Interviewer: The target is a bacterial HicB-like antitoxin domain-containing protein.

Target sequence: MEYTAIIEKTESGMYVAQCEQIPQAITQGKTLKEVKENLIDAINLCLEYNKEETIKQHKGLKYIRRKIVVAK

Starting nanobody: QVQLQESGGGLVQPGGSLRLSCAASGFTFSDYTMYWVRQAPEKGLEWVSTISLDGNRIYYKDSVKGRFTVSRDNAKNTLYLQMNSLKPEDAAQYYCATFYNDGGKTQEYRGQGTQVTVSS

Here is the predicted structure of the unmutated complex.
């Protein structure tokens, strides 16, 4: 799955990036490379937390897991 | 050197309130998005809240929305988490965090944490 970074430059010269698909993933960096790397890490943190929360909500239930592909 | 130190944790009854603080030093705090994360004994790290560098973009996990308020004071290099209507499920070690790149690789920096205990 691909994610979209929305990147802007602040008055201080820092880049700020926010994930379009995961808006709570916001980070900063001194270069475009740094802000992209930081955003990837923030996205992974948010995804891991969302996954764990969803699994916890199903604690004590019988369930199956299936992978699905979401086309555009 | 990036330093983060959380404080303000404690023991409260269900329905009670606590205000956590996170003192930051060693970097230009006003340039960094900050996160609150928490960890309970039998669980992994859990994202709680994000606040952008200027405080204008604020996000919460669903289970705390409406009860928790994140804020920051960039002049004091301090991040806050006001926790109201606390539930036993909120009991955890709370950390403030940021992502920082010191010229090579991005690293997550967290403080030592502060313990929040909710008991009936």
């Amino acid at each position: 799955m691909e994610y979209t970074a929305i990147i802007e430059k602040t008055e201080s010269g820092m880049y700020v990036a926010q994930c379009e698909q995961i808006p709570q993933a916001i980070t900063q960096g001194k270069t475009l490379k740094e802000v992209k790397e930081n955003l990837i890490d923030a996205i992974n943190l948010c995804l891991e937390y969302n996954k764990e929360e969803t699994i916890k909500q199903h604690k004590g239930l019988k369930y199956i897991r299936r992978k699905i592909v979401v086309a555009k | 050197q990036v330093q983060l130190q959380e404080s303000g944790g404690g023991l409260v009854q269900p329905g009670g309130s606590l205000r956590l603080s996170c003192a930051a030093s060693g970097f230009t705090f006003s340039d960094y998005t900050m996160y609150w994360v928490r960890q309970a004994p039998e669980k992994g790290l859990e994202w709680v809240s994000t606040i952008s560098l200027d405080g204008n973009r604020i996000y919460y996990k669903d289970s705390v929305k409406g009860r928790f308020t994140v804020s920051r004071d960039n002049a004091k290099n301090t991040l806050y988490l006001q926790m109201n209507s606390l539930k036993p499920e909120d009991a955890a070690q709370y950390y403030c965090a940021t992502f920082y790149n010191d010229g090579g690789k991005t690293q997550e920096y967290r403080g030592q944490g502060t313990q929040v205990t909710v008991s009936s």

Designer: Every structure and binding outcome here is computed rather than measured.

Interviewer: With each chain numbered sequentially, the first trial is binder T33L. This CDR1 threonine touches target I26 and hydrogen-bonds to Q28 through both side chain and backbone. What happens?

Designer: Predicted binding is weaker, with no reliable placement of the binder. Leucine may be too bulky beside this target strand.

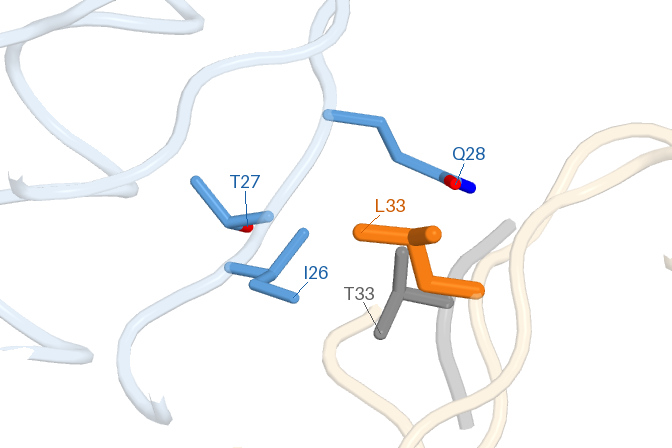
T33L beside target I26, T27 and Q28, with the old side chain gray, the new one orange and target residues blue. In every panel, a dashed line is a polar contact in that particular model; a bond that most other predictions lack is treated as absent in the text.

Interviewer: What about Y35V, removing a hydrogen bond to the backbone of target I26?

Designer: It comes out behind in the prediction, and its docking is uncertain. Valine probably cannot fill the ring's space.

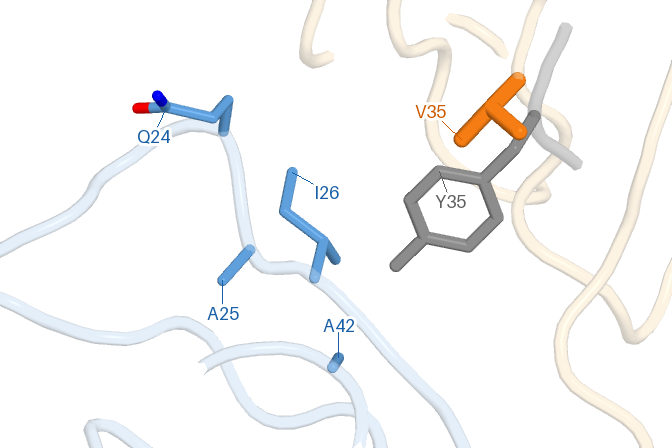
Y35V near target Q24, I26 and A42.

Interviewer: Next is D31Y+Y59I+T98N. D31 touches target M14, T98 grazes Q28, and Y59 bonds to Q18 while lying against P23, Q24 and I26.

Designer: This is expected to reduce affinity. No dependable complex emerges; losing Y59's broad contact is one possible cause.

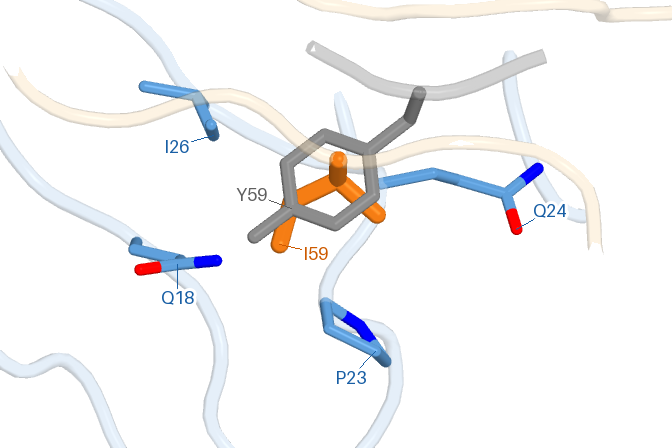
Y59I with target Q18, P23, Q24 and I26.

Interviewer: And Y32N+L53Q+F99S? Y32 meets target M14 and Q28, L53 meets V16, and F99 rests on helix residues D41, A42 and L45, its backbone bonded to Q28.

Designer: Predicted binding weakens, so the starting design stays. The geometry is unresolved, but three polar replacements plausibly sacrifice hydrophobic packing.

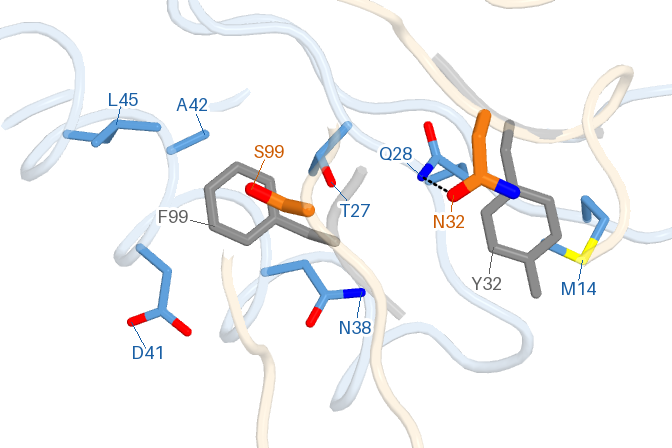
F99S+Y32N near target M14, Q28, A42 and L45.

Interviewer: How does T33A fare, shortening the threonine beside target I26 and Q28?

Designer: It comes out ahead in the prediction and becomes the best design so far. Alanine keeps the backbone bond to Q28. Binder W47 gains target C46 and binder E108 bonds to target Y49, although three hydrogen bonds elsewhere disappear. A smaller side chain may let the binder settle against the helix.

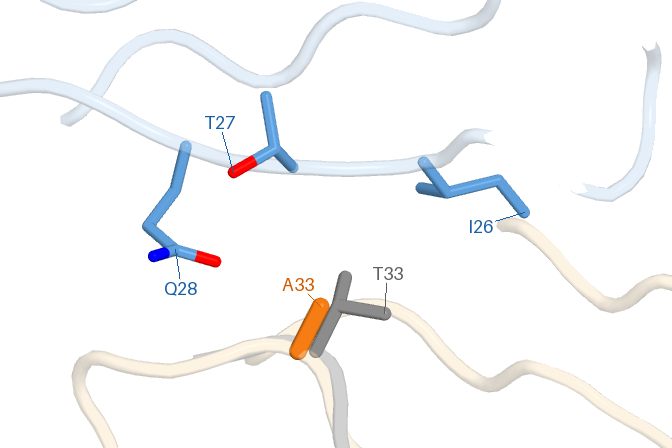
T33A beside target I26, T27 and Q28.

Interviewer: Onto that goes R57Q+N101Y+T106S. R57 in CDR2 forms a salt bridge with target E8 and touches I26. In CDR3, N101 lacks a steady partner and T106 touches target D41.

Designer: Predicted binding is stronger, and all three carry forward. In a shifted pose, Q57 hydrogen-bonds to target Q18, Y101 to K33, and S106 to N38 and D41. Y101 also lies against target E34 and E37. Better pairing with the polar helix surface may help, though no single replacement can be credited.

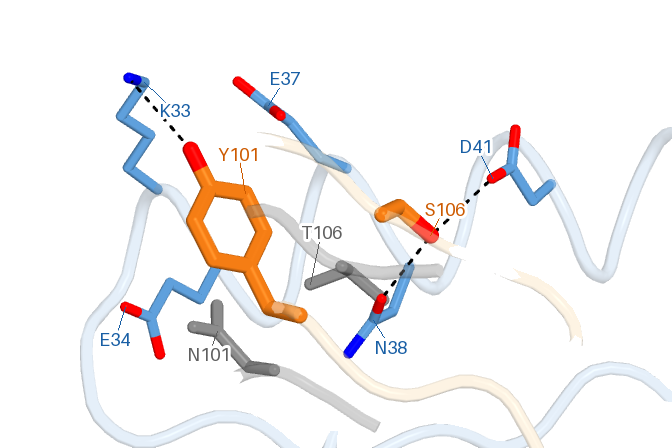
T106S+N101Y near target K33, E34, N38 and D41, with the old binder overlaid on the new pose.

Interviewer: What of Y59E+Y101D+K105L? Y59 contacts target Q18, P23 and Q24, Y101 has those helix contacts, and K105 brushes target E37.

Designer: It falls far behind in the prediction. E59 keeps the same partners, but the pose moves and D101 trades the ring's contacts for a position near target E34, suggesting charge repulsion.

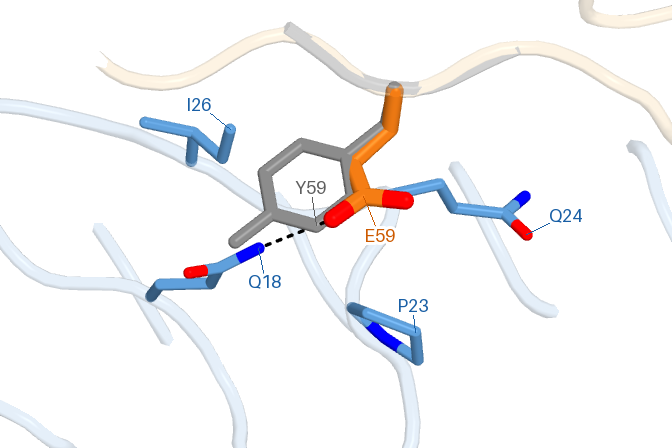
Y59E with target Q18, P23 and Q24.

Interviewer: Consider A33S+T50Q+F99I. A33 contacts target I26 and Q28, T50 bonds to the Q24 backbone, and F99 spans target T27, Q28 and the helix.

Designer: This is expected to reduce affinity greatly. No convincing arrangement appears, so crowding by the longer glutamine is only a guess.

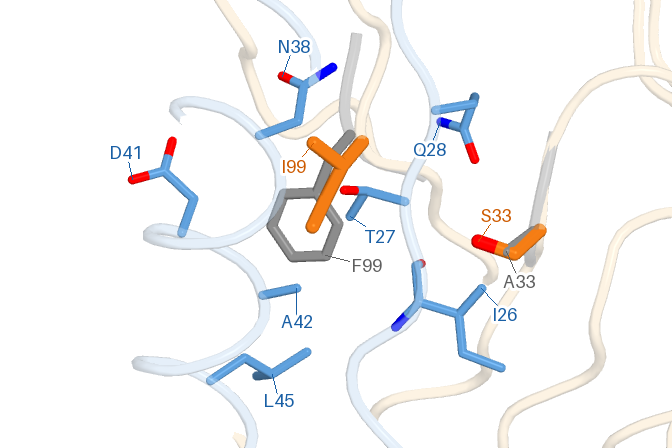
F99I+A33S overlaid on the earlier pose, near target I26, Q28, A42 and L45.

Interviewer: And D31N+Y32L+F99L? D31 bonds to target S12 and touches M14, Y32 covers M14 and Q28, and F99 bridges strand and helix.

Designer: The set is expected to enhance affinity and joins the best design so far. N31 and L32 only skim the target, while L99 retains target D41, A42 and L45. The binder shifts, bringing its framework V37 and L45 onto target Y49, which may outweigh the lighter CDR1 contact.

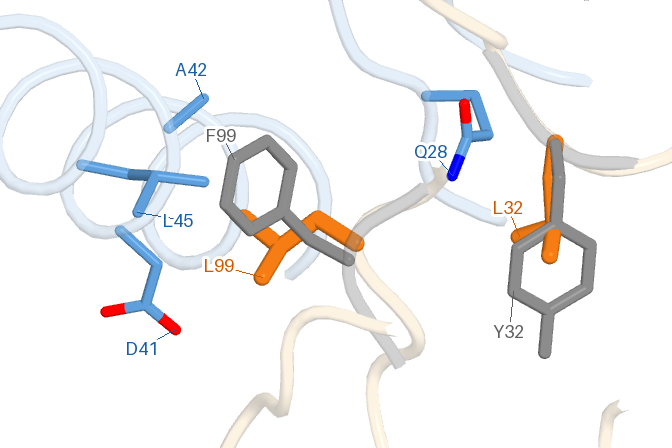
F99L+Y32L near target Q28, D41, A42 and L45, with the old binder overlaid on the new pose.

Interviewer: L32 hardly reaches target Q28. What does L32H do?

Designer: Predicted binding is much weaker. Histidine hydrogen-bonds to Q28, but binder V37 and L45 leave target Y49, and W47 leaves target L45. The new bond seemingly costs more valuable helix packing.

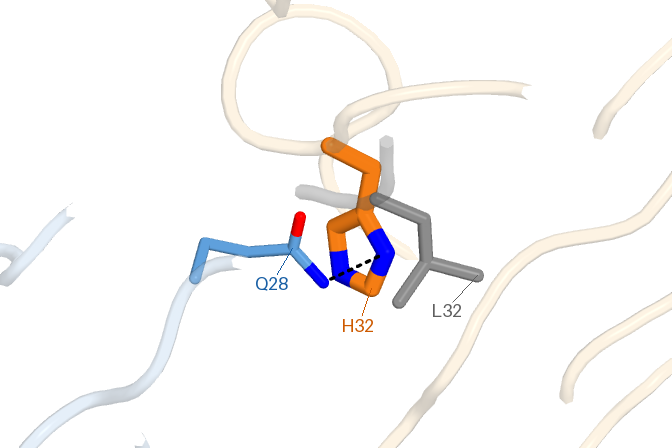
L32H beside target Q28.

Interviewer: Suppose it comes as L32H+L53W+L99I, also changing L53, against target M14, V16 and Q28, and L99, against the helix?

Designer: That comes out behind in the prediction. H32 and the I99 backbone bond to target Q28, while W53 keeps only V16. As the pose shifts, binder V37 and W47 lose target Y49, again suggesting that helix packing matters.

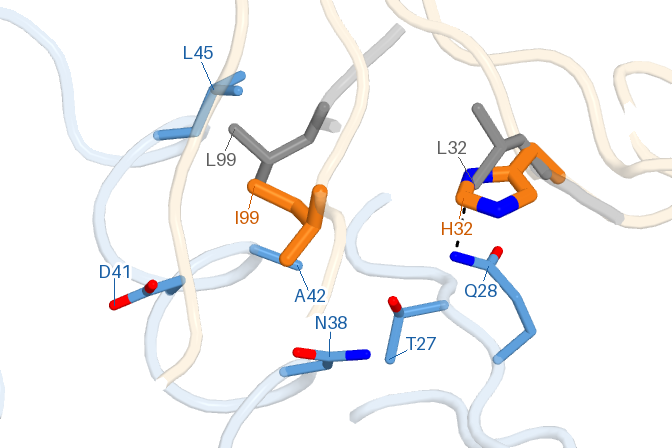
L99I+L32H near target Q28, N38, D41 and A42.

Interviewer: And N31D+L32H+L53W, changing the same strand-facing leucines plus N31, which skims target M14 and Q28?

Designer: Expected affinity drops sharply. D31 touches target M14, H32 bonds to Q28, and W53 meets V16 and I26. However, binder W47, Y101 and S106 lose target L45, N38 and D41 respectively, probably another poor trade of helix for strand.

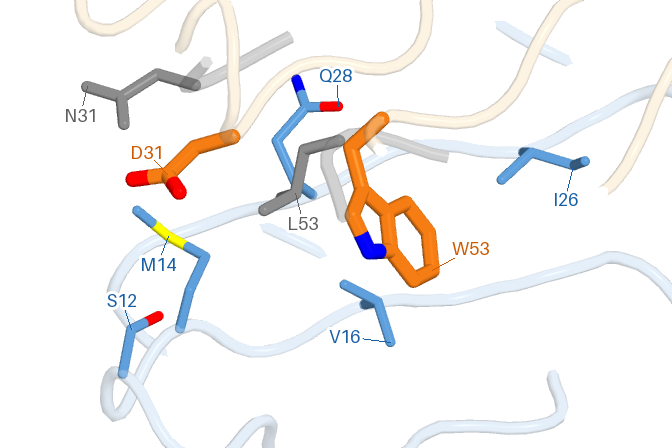
L53W+N31D near target M14, V16 and I26.

Interviewer: What about L99W alone, where leucine sits against target D41, A42 and L45?

Designer: Predicted binding is far weaker, without a trustworthy pose. This site accommodates phenylalanine and leucine, but tryptophan is probably too large.

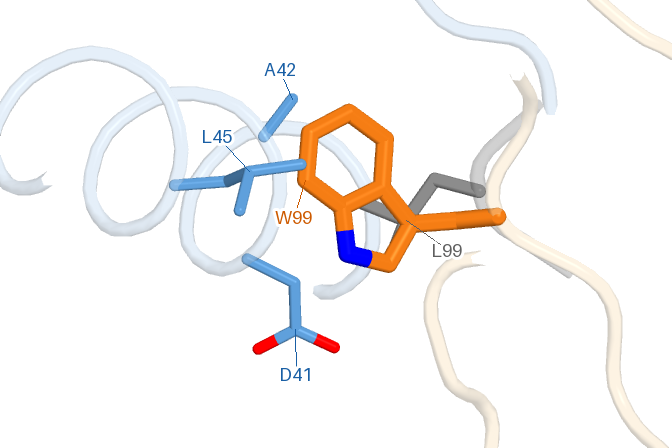
L99W overlaid on the earlier pose, beside target D41, A42 and L45.

Interviewer: Next is L53E+I58V+S106D. L53 covers target M14, V16 and Q28, I58 grazes I26, and S106 bonds to D41.

Designer: The prediction puts it far behind and leaves its placement unclear. Plausibly, one new carboxylate faces a hydrophobic patch while the other repels target D41.

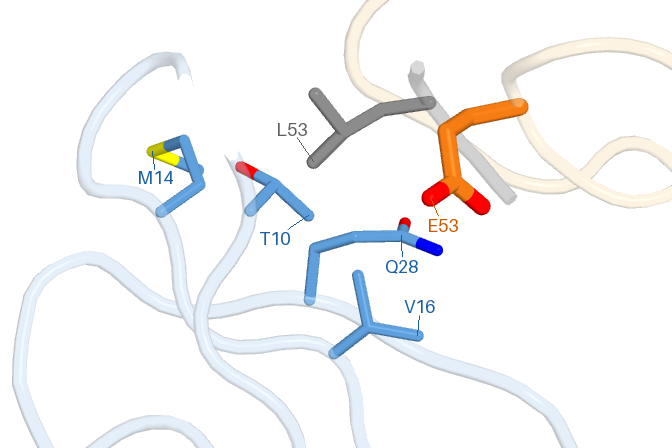
L53E near target M14, V16 and Q28.

Interviewer: How about T50S+S52I+I58M in CDR2? T50 bonds to the target's Q24 backbone and touches I26; S52 brushes V16 and I26, and I58 brushes I26.

Designer: A large loss of affinity is expected. No clear binding mode emerges to explain it, though isoleucine might crowd the strands.

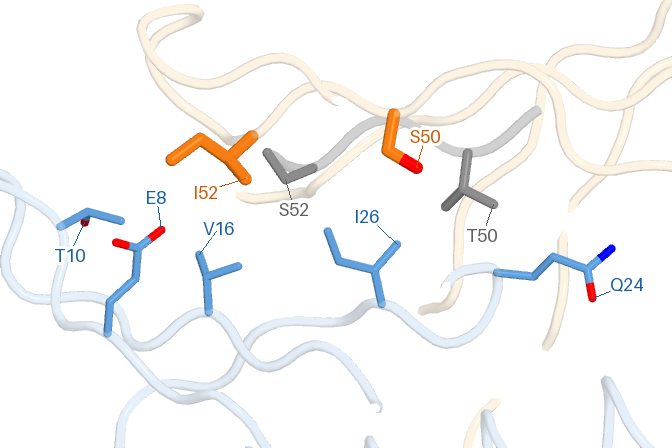
T50S+S52I near target V16, Q24 and I26.

Interviewer: And S52Y+L99M+Y101H? S52 lies lightly on the strands, L99 on the helix, and Y101 on target N38.

Designer: Predicted binding weakens greatly, and the contacts are uncertain. Tyrosine may be too bulky at binder position 52, but either CDR3 replacement could contribute.

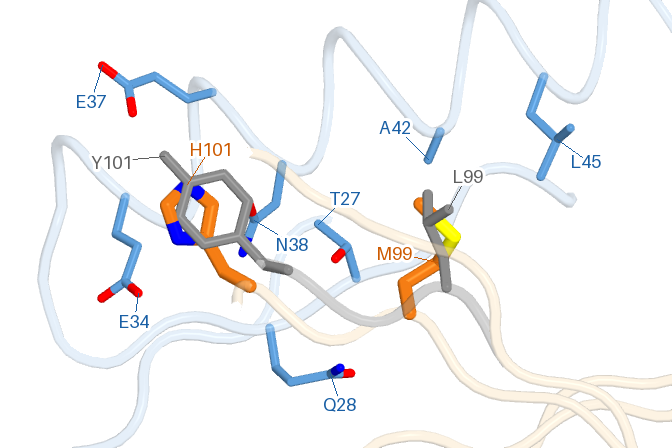
L99M+Y101H near target E34, N38, A42 and L45.

Interviewer: What follows from L32D+T50D+S52D, at positions facing target Q28, Q24, I26 and V16?

Designer: It lands far behind in the prediction, with no settled pose. Burying carboxylates against uncharged strand residues, near acidic target E8, is likely costly.

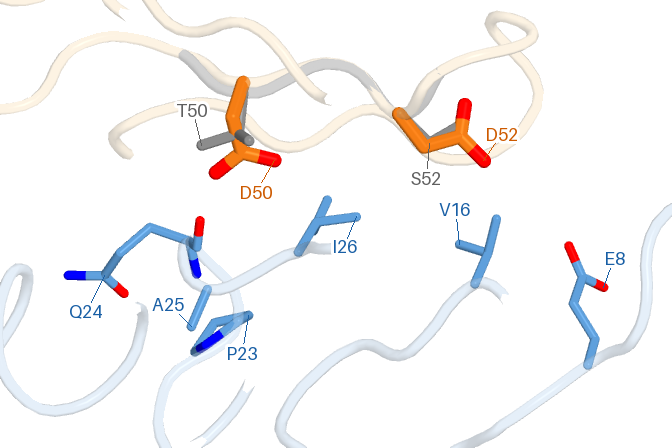
T50D+S52D overlaid on the earlier pose, near target E8, V16, Q24 and I26.

Interviewer: And T50R, replacing the threonine against target Q24 and I26?

Designer: This is expected to reduce affinity severely. No credible complex forms in the prediction, perhaps because arginine cannot fit where a short side chain reaches the target backbone.

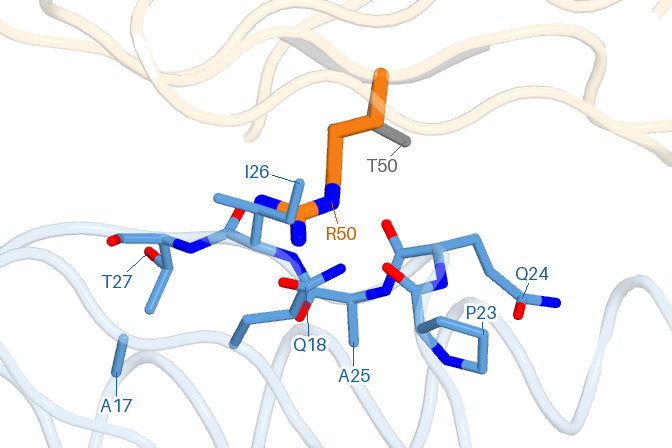
T50R overlaid on the earlier pose, near target Q18, Q24 and I26.

Interviewer: Which design is best overall?

Designer: The one carrying D31N+Y32L+T33A+R57Q+F99L+N101Y+T106S, whose predicted binding is far stronger than the starting design's.

Its sequence: QVQLQESGGGLVQPGGSLRLSCAASGFTFSNLAMYWVRQAPEKGLEWVSTISLDGNQIYYKDSVKGRFTVSRDNAKNTLYLQMNSLKPEDAAQYYCATLYYDGGKSQEYRGQGTQVTVSS

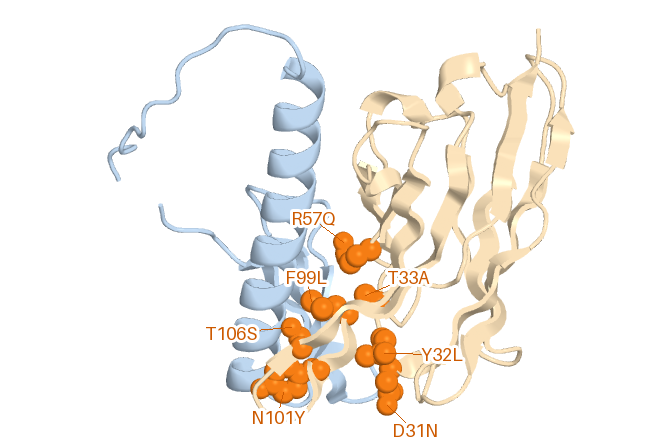
The whole final complex, target pale blue and binder pale orange, with side chains that differ from the start as orange spheres.

Interviewer: What does this target want from a binder?

Designer: The predictions favor hydrophobic packing along its helix: binder V37, L45 and W47 around target Y49, and a medium-sized L99 against target A42 and L45. Binder Y101 adds a ring against target N38, S106 hydrogen-bonds to D41, and E108 and R110 bond to Y49.

Along the strands, they favor a tiny binder A33 with its backbone bonded to target Q28, a short polar T50 bonded to Q24, and a hydrophobic L53 over M14 and V16. Binder Q57 touches target I26, Y35 and Y59 stay aromatic, and S52 stays small, although several of these preferences rest on combined replacements.

They disfavor bulk at binder positions 33 and 50, tryptophan at 99, acidic groups facing acidic or hydrophobic patches, and strand contacts gained at the helix's expense, as with H32.